# Minibinder variants against a Saprospira ABC transporter ATPase

The target was an ABC transporter ATPase from Saprospira, possibly a single domain of it.

Target sequence: MANFDAFSPNSRLWIYQGQRPFTAEEQAEWNPKLQAFASSWLSHQRQLKAWGGILQDYFVVLMVDEEQADASGCSIDKSVAFIKEMSQATGQDLFERMFFLYRNEEGQIEGLPSTDFAAAFAEGKIKADSPVFNNLVQTKAELESKWEIPLEESWHKNFV

Starting binder: EEEEEEDDEDEEEARELMARVMEILFKRGNIEEAEEVIRMFDESDESAKELIKLLEKMLKELEQ

Structure prediction before any mutation:
Amino acid sequence: MANFDAFSPNSRLWIYQGQRPFTAEEQAEWNPKLQAFASSWLSHQRQLKAWGGILQDYFVVLMVDEEQADASGCSIDKSVAFIKEMSQATGQDLFERMFFLYRNEEGQIEGLPSTDFAAAFAEGKIKADSPVFNNLVQTKAELESKWEIPLEESWHKNFV
Amino acid sequence: EEEEEEDDEDEEEARELMARVMEILFKRGNIEEAEEVIRMFDESDESAKELIKLLEKMLKELEQ
Repeated sequence: MANFDAFSPNSRLWIYQGQRPFTAEEQAEWNPKLQAFASSWLSHQRQLKAWGGILQDYFVVLMVDEEQADASGCSIDKSVAFIKEMSQATGQDLFERMFFLYRNEEGQIEGLPSTDFAAAFAEGKIKADSPVFNNLVQTKAELESKWEIPLEESWHKNFV
Repeated sequence: EEEEEEDDEDEEEARELMARVMEILFKRGNIEEAEEVIRMFDESDESAKELIKLLEKMLKELEQ
């Protein structure tokens, strides 16, 4: 499998998240499956330079270095189909985007539906500087610099 | 009443409208449009009143 760290900063990525952490058994099963998908992921019959894996127990990431071949609409549809299979198999909706993950005061990742998140913020449980996960980042460089950021710097602030 | 206080009220209304638009777009899987709305709201030089007009138009079209 291509090393995540070796991918270009401009590599394009897609992030999906669960509502609970993937179990150790789920990660042992699905990390190899994500790697296998990435290794066979084609665009216009060309092999994409791609990476797939689970990050921080909650997030499924697919990444393509487009220097060799660009992801096409059809190739993206195949990745969506793969993520749907994973979602069904693990019993988590990996396409849900109104479930907000943040780090609590102990540094552990917790999640809430957006309405409960707003209530937790109003109560002071979640603060303006609480880290949240901006899954709308589009490149490896953005993942490294803009993914886990304070609530006040993220689009999540608009829901509190 | 100062101009800044009026802008704060308009900004709150724009934020509420933006949240409603975002919720609809996310539920429909329109991620690129959602990112564009966020970028518009966070980076625009438009006044809050202009943002309200645009967001109300977007919301009306989405609720068709």

All structures and outcomes here were computed, not measured.

## E6D, V37I and I38L

The variant combining E6D in helix 1 with V37I and I38L in helix 2 was predicted to bind worse than the starting design. Neither binder could be placed reliably on the target, so no contacts explained the difference. The start remained the running best.

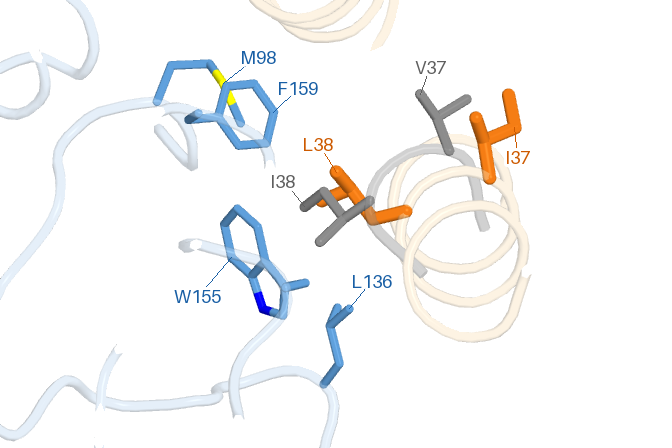
Binder mutations I38L and V37I, with old side chains gray, new ones orange, and target Met98, Leu136, Trp155 and Phe159 blue. The close-ups each come from a single predicted structure, whose polar contacts are dashed; the text follows the consensus of the predictions, so the two can differ.

## M22L

With M22L in helix 1, the design likely ranked above the running best as a binder. A defined binding mode emerged, with binder Leu22 against target Trp155 and Phe159. Leucine is branched and less flexible than methionine, which may have suited this aromatic surface. The mutation was kept.

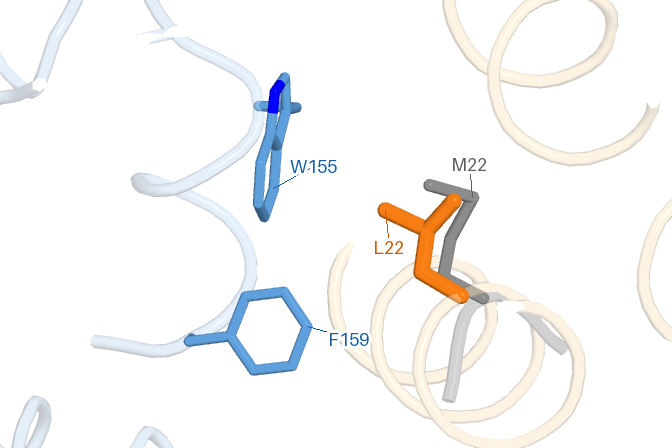
M22L beside target Trp155 and Phe159.

## A19L

Modelling suggested that A19L in helix 1 left affinity far lower than before. Binder Ala19 had rested against target Asn158 and Phe159, whereas the variant had no reliable placement. The helix probably lay too close to the target here to admit leucine, and alanine stayed.

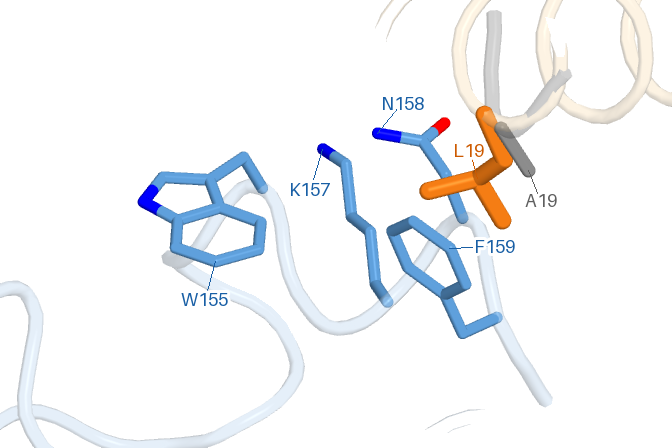
A19L with target Trp155, Lys157, Asn158 and Phe159.

## F26Y

F26Y in helix 1 was predicted to undermine the interaction severely. Binder Phe26 had nestled among target Arg97, Met98, Leu136 and Trp155, but with tyrosine the binding mode became uncertain. The added hydroxyl may have lacked room or a polar partner in this largely nonpolar site. Phenylalanine was retained.

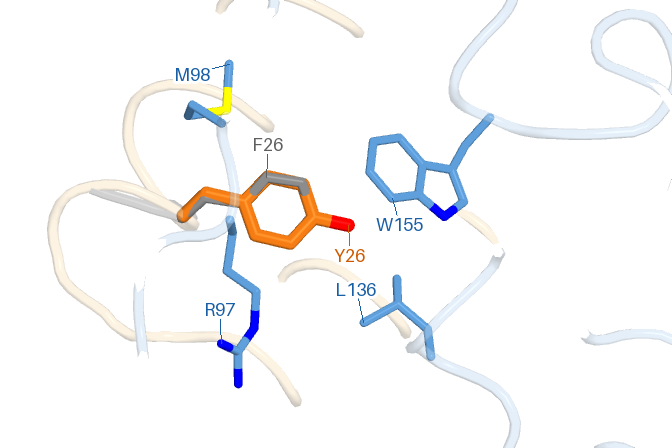
F26Y among target Arg97, Met98, Leu136 and Trp155.

## A19M

The A19M variant was expected to bind far worse than the running best. Alanine's contacts with target Asn158 and Phe159 again gave way to an unresolved interface. Since even flexible methionine was rejected, size seemed the likely constraint.

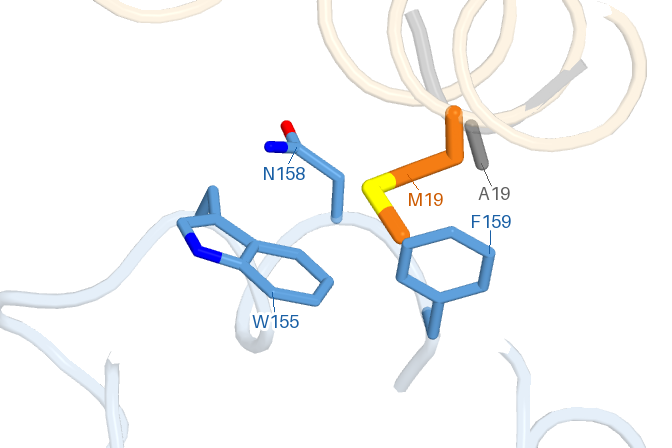
A19M near target Trp155, Asn158 and Phe159.

## R15E, M18S and E35D

With R15E and M18S in helix 1 and E35D in helix 2, predicted binding fell far below the running best. Binder Arg15 had grazed target Asn158, binder Met18 had leaned on it, and binder Glu35 had hydrogen-bonded to target Gln138. The variant had no dependable placement and was dropped. Shorter aspartate may have missed the hydrogen bond, but no single mutation could be blamed.

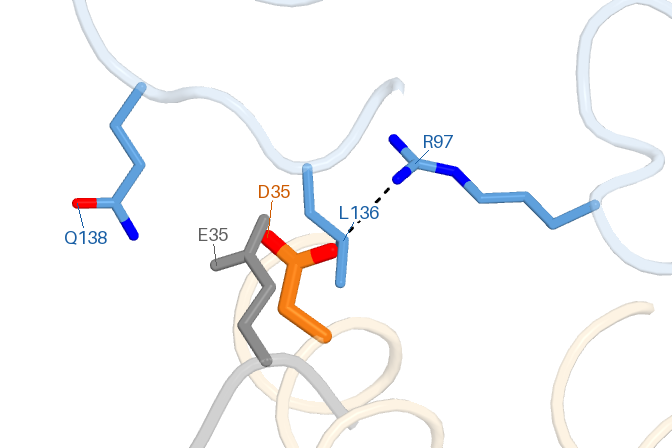
E35D with target Arg97, Leu136 and Gln138.

## M18L

The model suggested that M18L left affinity about where it was. The side chain shifted from target Asn158 to Phe159, while binder Ile31 and Phe41 reached target Gln138 and Asn158, respectively. Binder Glu23 also approached target Glu96, and their like charges may have offset those gains. The running best was unchanged.

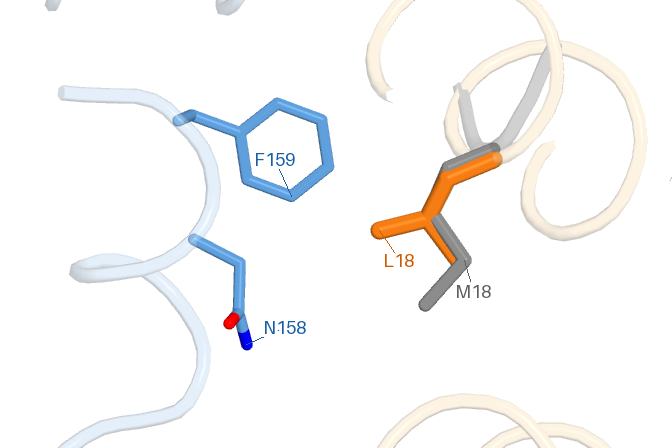
M18L beside target Asn158 and Phe159.

## K27W

Owing to K27W in helix 1, the computed interaction was much weaker. Binder Lys27 had only brushed target Met98, and with tryptophan the binder could not be positioned reliably. The bulky ring may have fitted poorly, or the positive charge near target Glu96 may have been missed. The mutation was discarded.

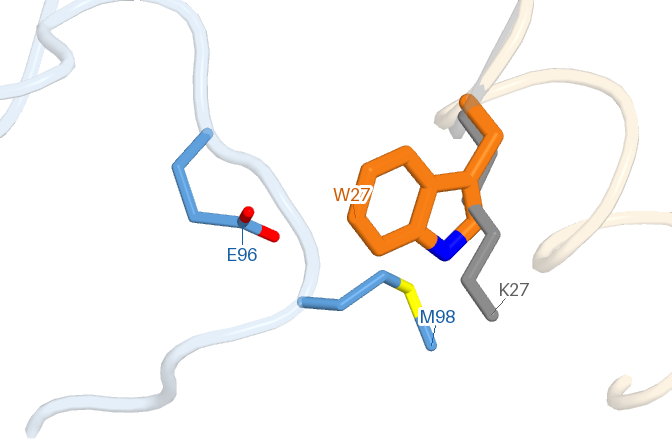
K27W near target Glu96 and Met98.

## F26W

For F26W, the prediction was far worse binding. Phenylalanine's fit against target Arg97, Met98, Leu136 and Trp155 gave way to no clear arrangement, and the variant was dropped. Together with F26Y, this suggested a pocket intolerant of larger, more polar rings.

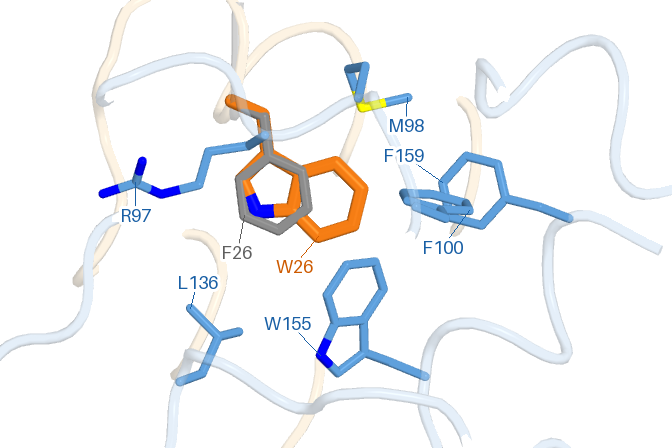
F26W among target Arg97, Met98, Phe100, Leu136, Trp155 and Phe159.

## K27R

With K27R, the design likely ranked far above the running best as a binder. Where lysine had skimmed target Met98, binder Arg27 lay against it and formed a salt bridge with target Glu96. Arginine's longer reach and broad charged group probably let it serve both neighbours, as uncharged tryptophan could not. K27R was carried forward with M22L.

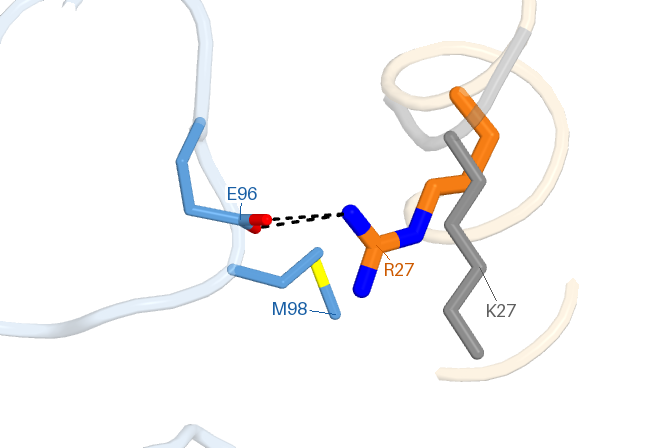
K27R near target Glu96 and Met98.

## E23R

Modelled affinity was essentially unchanged by E23R in helix 1. Binder Arg23 kept glutamate's contact with target Met98 and added a salt bridge to target Glu96. Binder Arg27 also paired with target Asp93, and binder Arg15 and Met18 reached target Phe159.

Losses elsewhere may have cancelled these gains: binder Ala19 left target Asn158, binder Ile31 left target Arg97, and binder Glu35 lost its hydrogen bond to target Gln138. The mutation was not adopted.

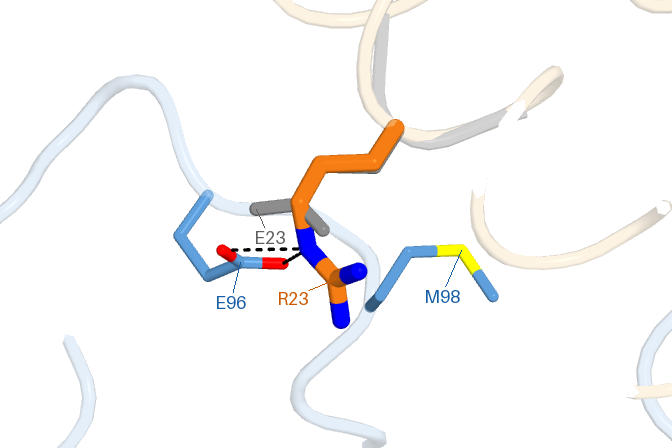
E23R beside target Glu96 and Met98.

## R15S, M18L and E35Y

Together, R15S, M18L and E35Y were predicted to reinforce the interaction greatly. Binder Ser15 hydrogen-bonded to target Asn158, where arginine had simply rested, and binder Leu18 preserved methionine's contact with that residue. On helix 2, Tyr35 gave up glutamate's hydrogen bond to target Gln138, lay across target Leu136 and Gln138, and hydrogen-bonded to target Glu142.

Tyrosine plausibly suited this mixed surface by offering both a ring and a hydroxyl, though this variant alone could not apportion credit. All three mutations entered the running best.

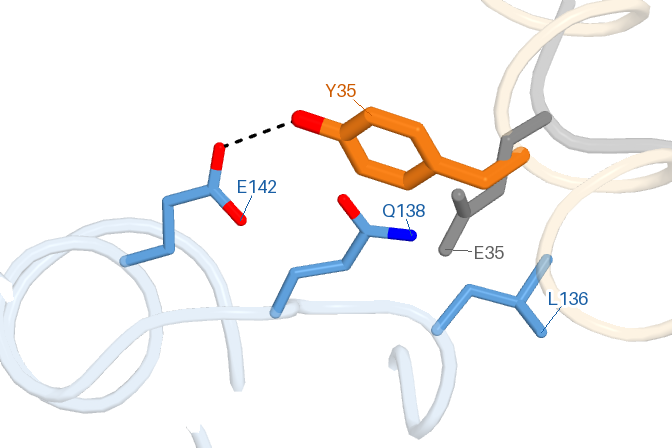
E35Y with target Leu136, Gln138 and Glu142.

## S15R

The S15R reversion was expected to bind far worse. Serine's hydrogen bond to target Asn158 was replaced by glancing contacts with target Asn158 and Phe159. Binder Leu18 and Ala19 also lost target Asn158, and binder Tyr35 lost its bond to target Glu142.

New contacts from binder Leu18 to target Phe159, and from binder Arg27 to target Asp93 and Phe95, did not compensate. This isolated binder Ser15 as important, probably because a small polar residue let the helix seat closely. Serine stayed.

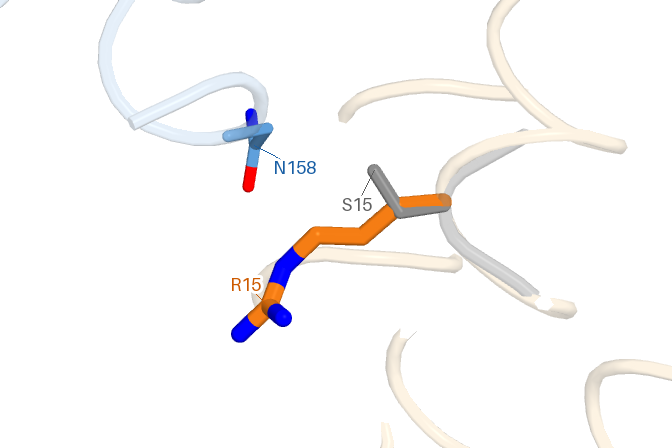
S15R beside target Asn158.

## L18S

With L18S, the design likely ranked below the running best as a binder. Binder Ser18 hydrogen-bonded to target Asn158 instead of packing against it. That bond apparently did not repay the loss of the nonpolar bulk that leucine or methionine supplied, so leucine was retained.

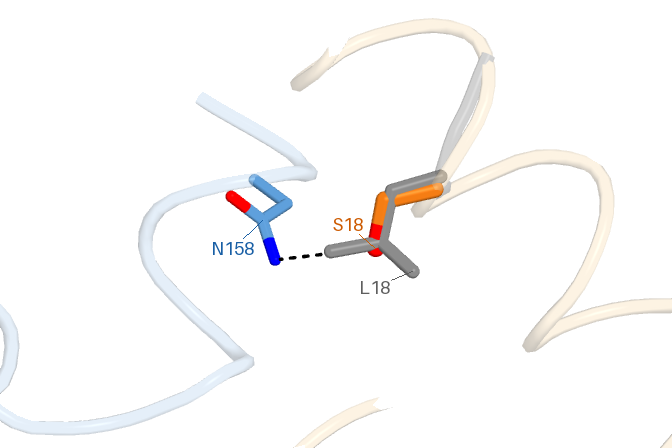
L18S beside target Asn158.

## L18V, Y35L and F41N

Modelling suggested that L18V in helix 1, with Y35L and F41N in helix 2, left affinity far lower. Binder Leu18 and, marginally, Phe41 had touched target Asn158, while binder Tyr35 had engaged target Leu136, Gln138 and Glu142. The variant had no trustworthy placement and was discarded. Reduced packing and the missing hydroxyl were possible causes that could not be separated.

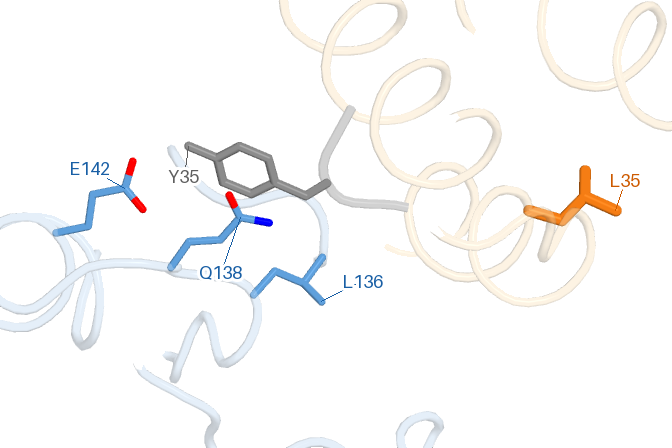
Y35L with target Leu136, Gln138 and Glu142.

## E23R revisited

In the updated running best, E23R weakened the computed interaction. Binder Arg23 retained glutamate's contact with target Met98, reached target Phe159 and hydrogen-bonded to target Ser114, while binder Ile31 gained target Leu136. The salt bridge from Arg23 to target Glu96 did not form this time, but the contacts did not clearly explain the decline. Glutamate stayed.

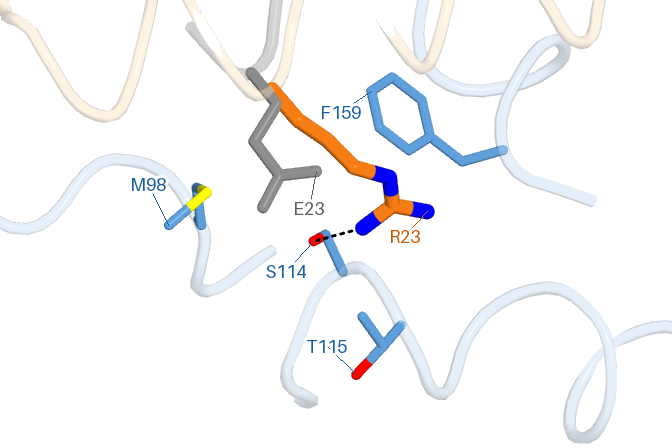
E23R with target Met98, Ser114, Thr115 and Phe159.

## L22M, F26I and Y35Q

The variant carrying L22M, F26I and Y35Q was predicted to bind far worse. Binder Met22 kept target Trp155 and Phe159 and added Asn158, and binder Ile26 touched the same residues as phenylalanine. Binder Gln35 lay against target Leu136 and hydrogen-bonded to its backbone, but lost target Gln138 and Glu142. Binder Ile31 moved from target Arg97 to Leu136.

Removing the aromatic rings may have loosened the fit, although reversing M22L could also have contributed. None of these mutations was kept.

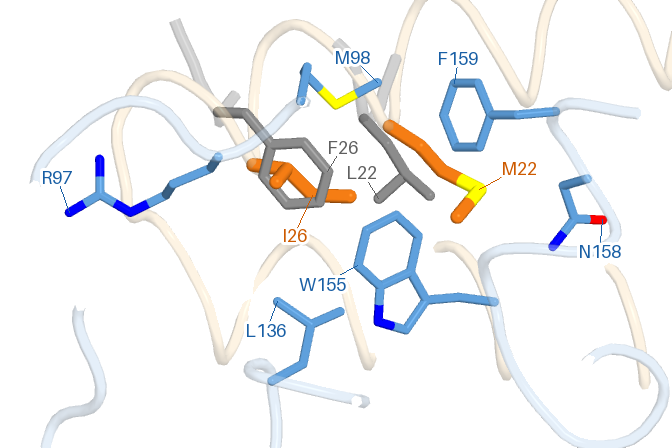
F26I and L22M with target Arg97, Met98, Leu136, Trp155, Asn158 and Phe159.

## The resulting design and the target's preferences

The best design carried R15S, M18L, M22L, K27R and E35Y. It had a confidently modelled interface and was predicted to bind far better than the start.

Final binder: EEEEEEDDEDEEEASELLARVLEILFRRGNIEEAYEVIRMFDESDESAKELIKLLEKMLKELEQ

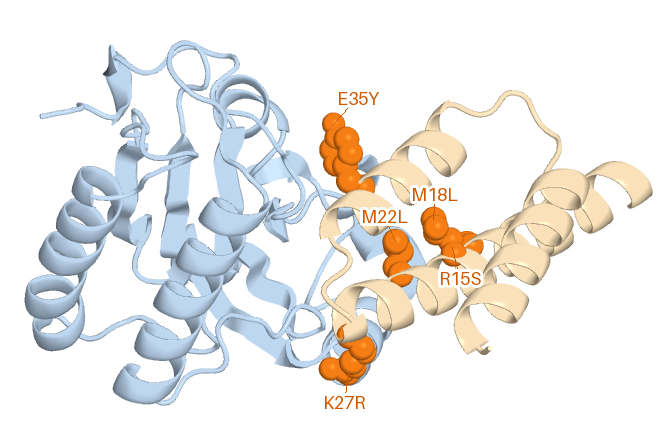
The whole final complex, with the target pale blue, the binder pale orange, and side chains differing from the start as orange spheres.

The predictions favored a nonpolar core on binder helix 1: Leu22 against target Trp155 and Phe159, Phe26 among target Arg97, Met98, Leu136 and Trp155, and a small Ala19 alongside. Target Asn158 was best served by a short hydrogen-bonding residue at binder position 15 and leucine or methionine at 18. Target Glu96 and Met98 favored arginine at binder position 27.

On helix 2, the favored design placed Tyr35 across target Leu136, Gln138 and Glu142, although its contribution was never isolated. Binder Ile31 and Ile38 met target Arg97 and Trp155, respectively, and binder Glu32 formed a salt bridge with target Arg12, all likewise untested individually.

In the binder, the predictions argued against bulk at 19, tyrosine or tryptophan at 26, tryptophan at 27, arginine at 15 and serine at 18, and arginine at 23 offered no benefit. Overall they favored a closely fitted nonpolar core, edged by polar contacts that left its seating undisturbed.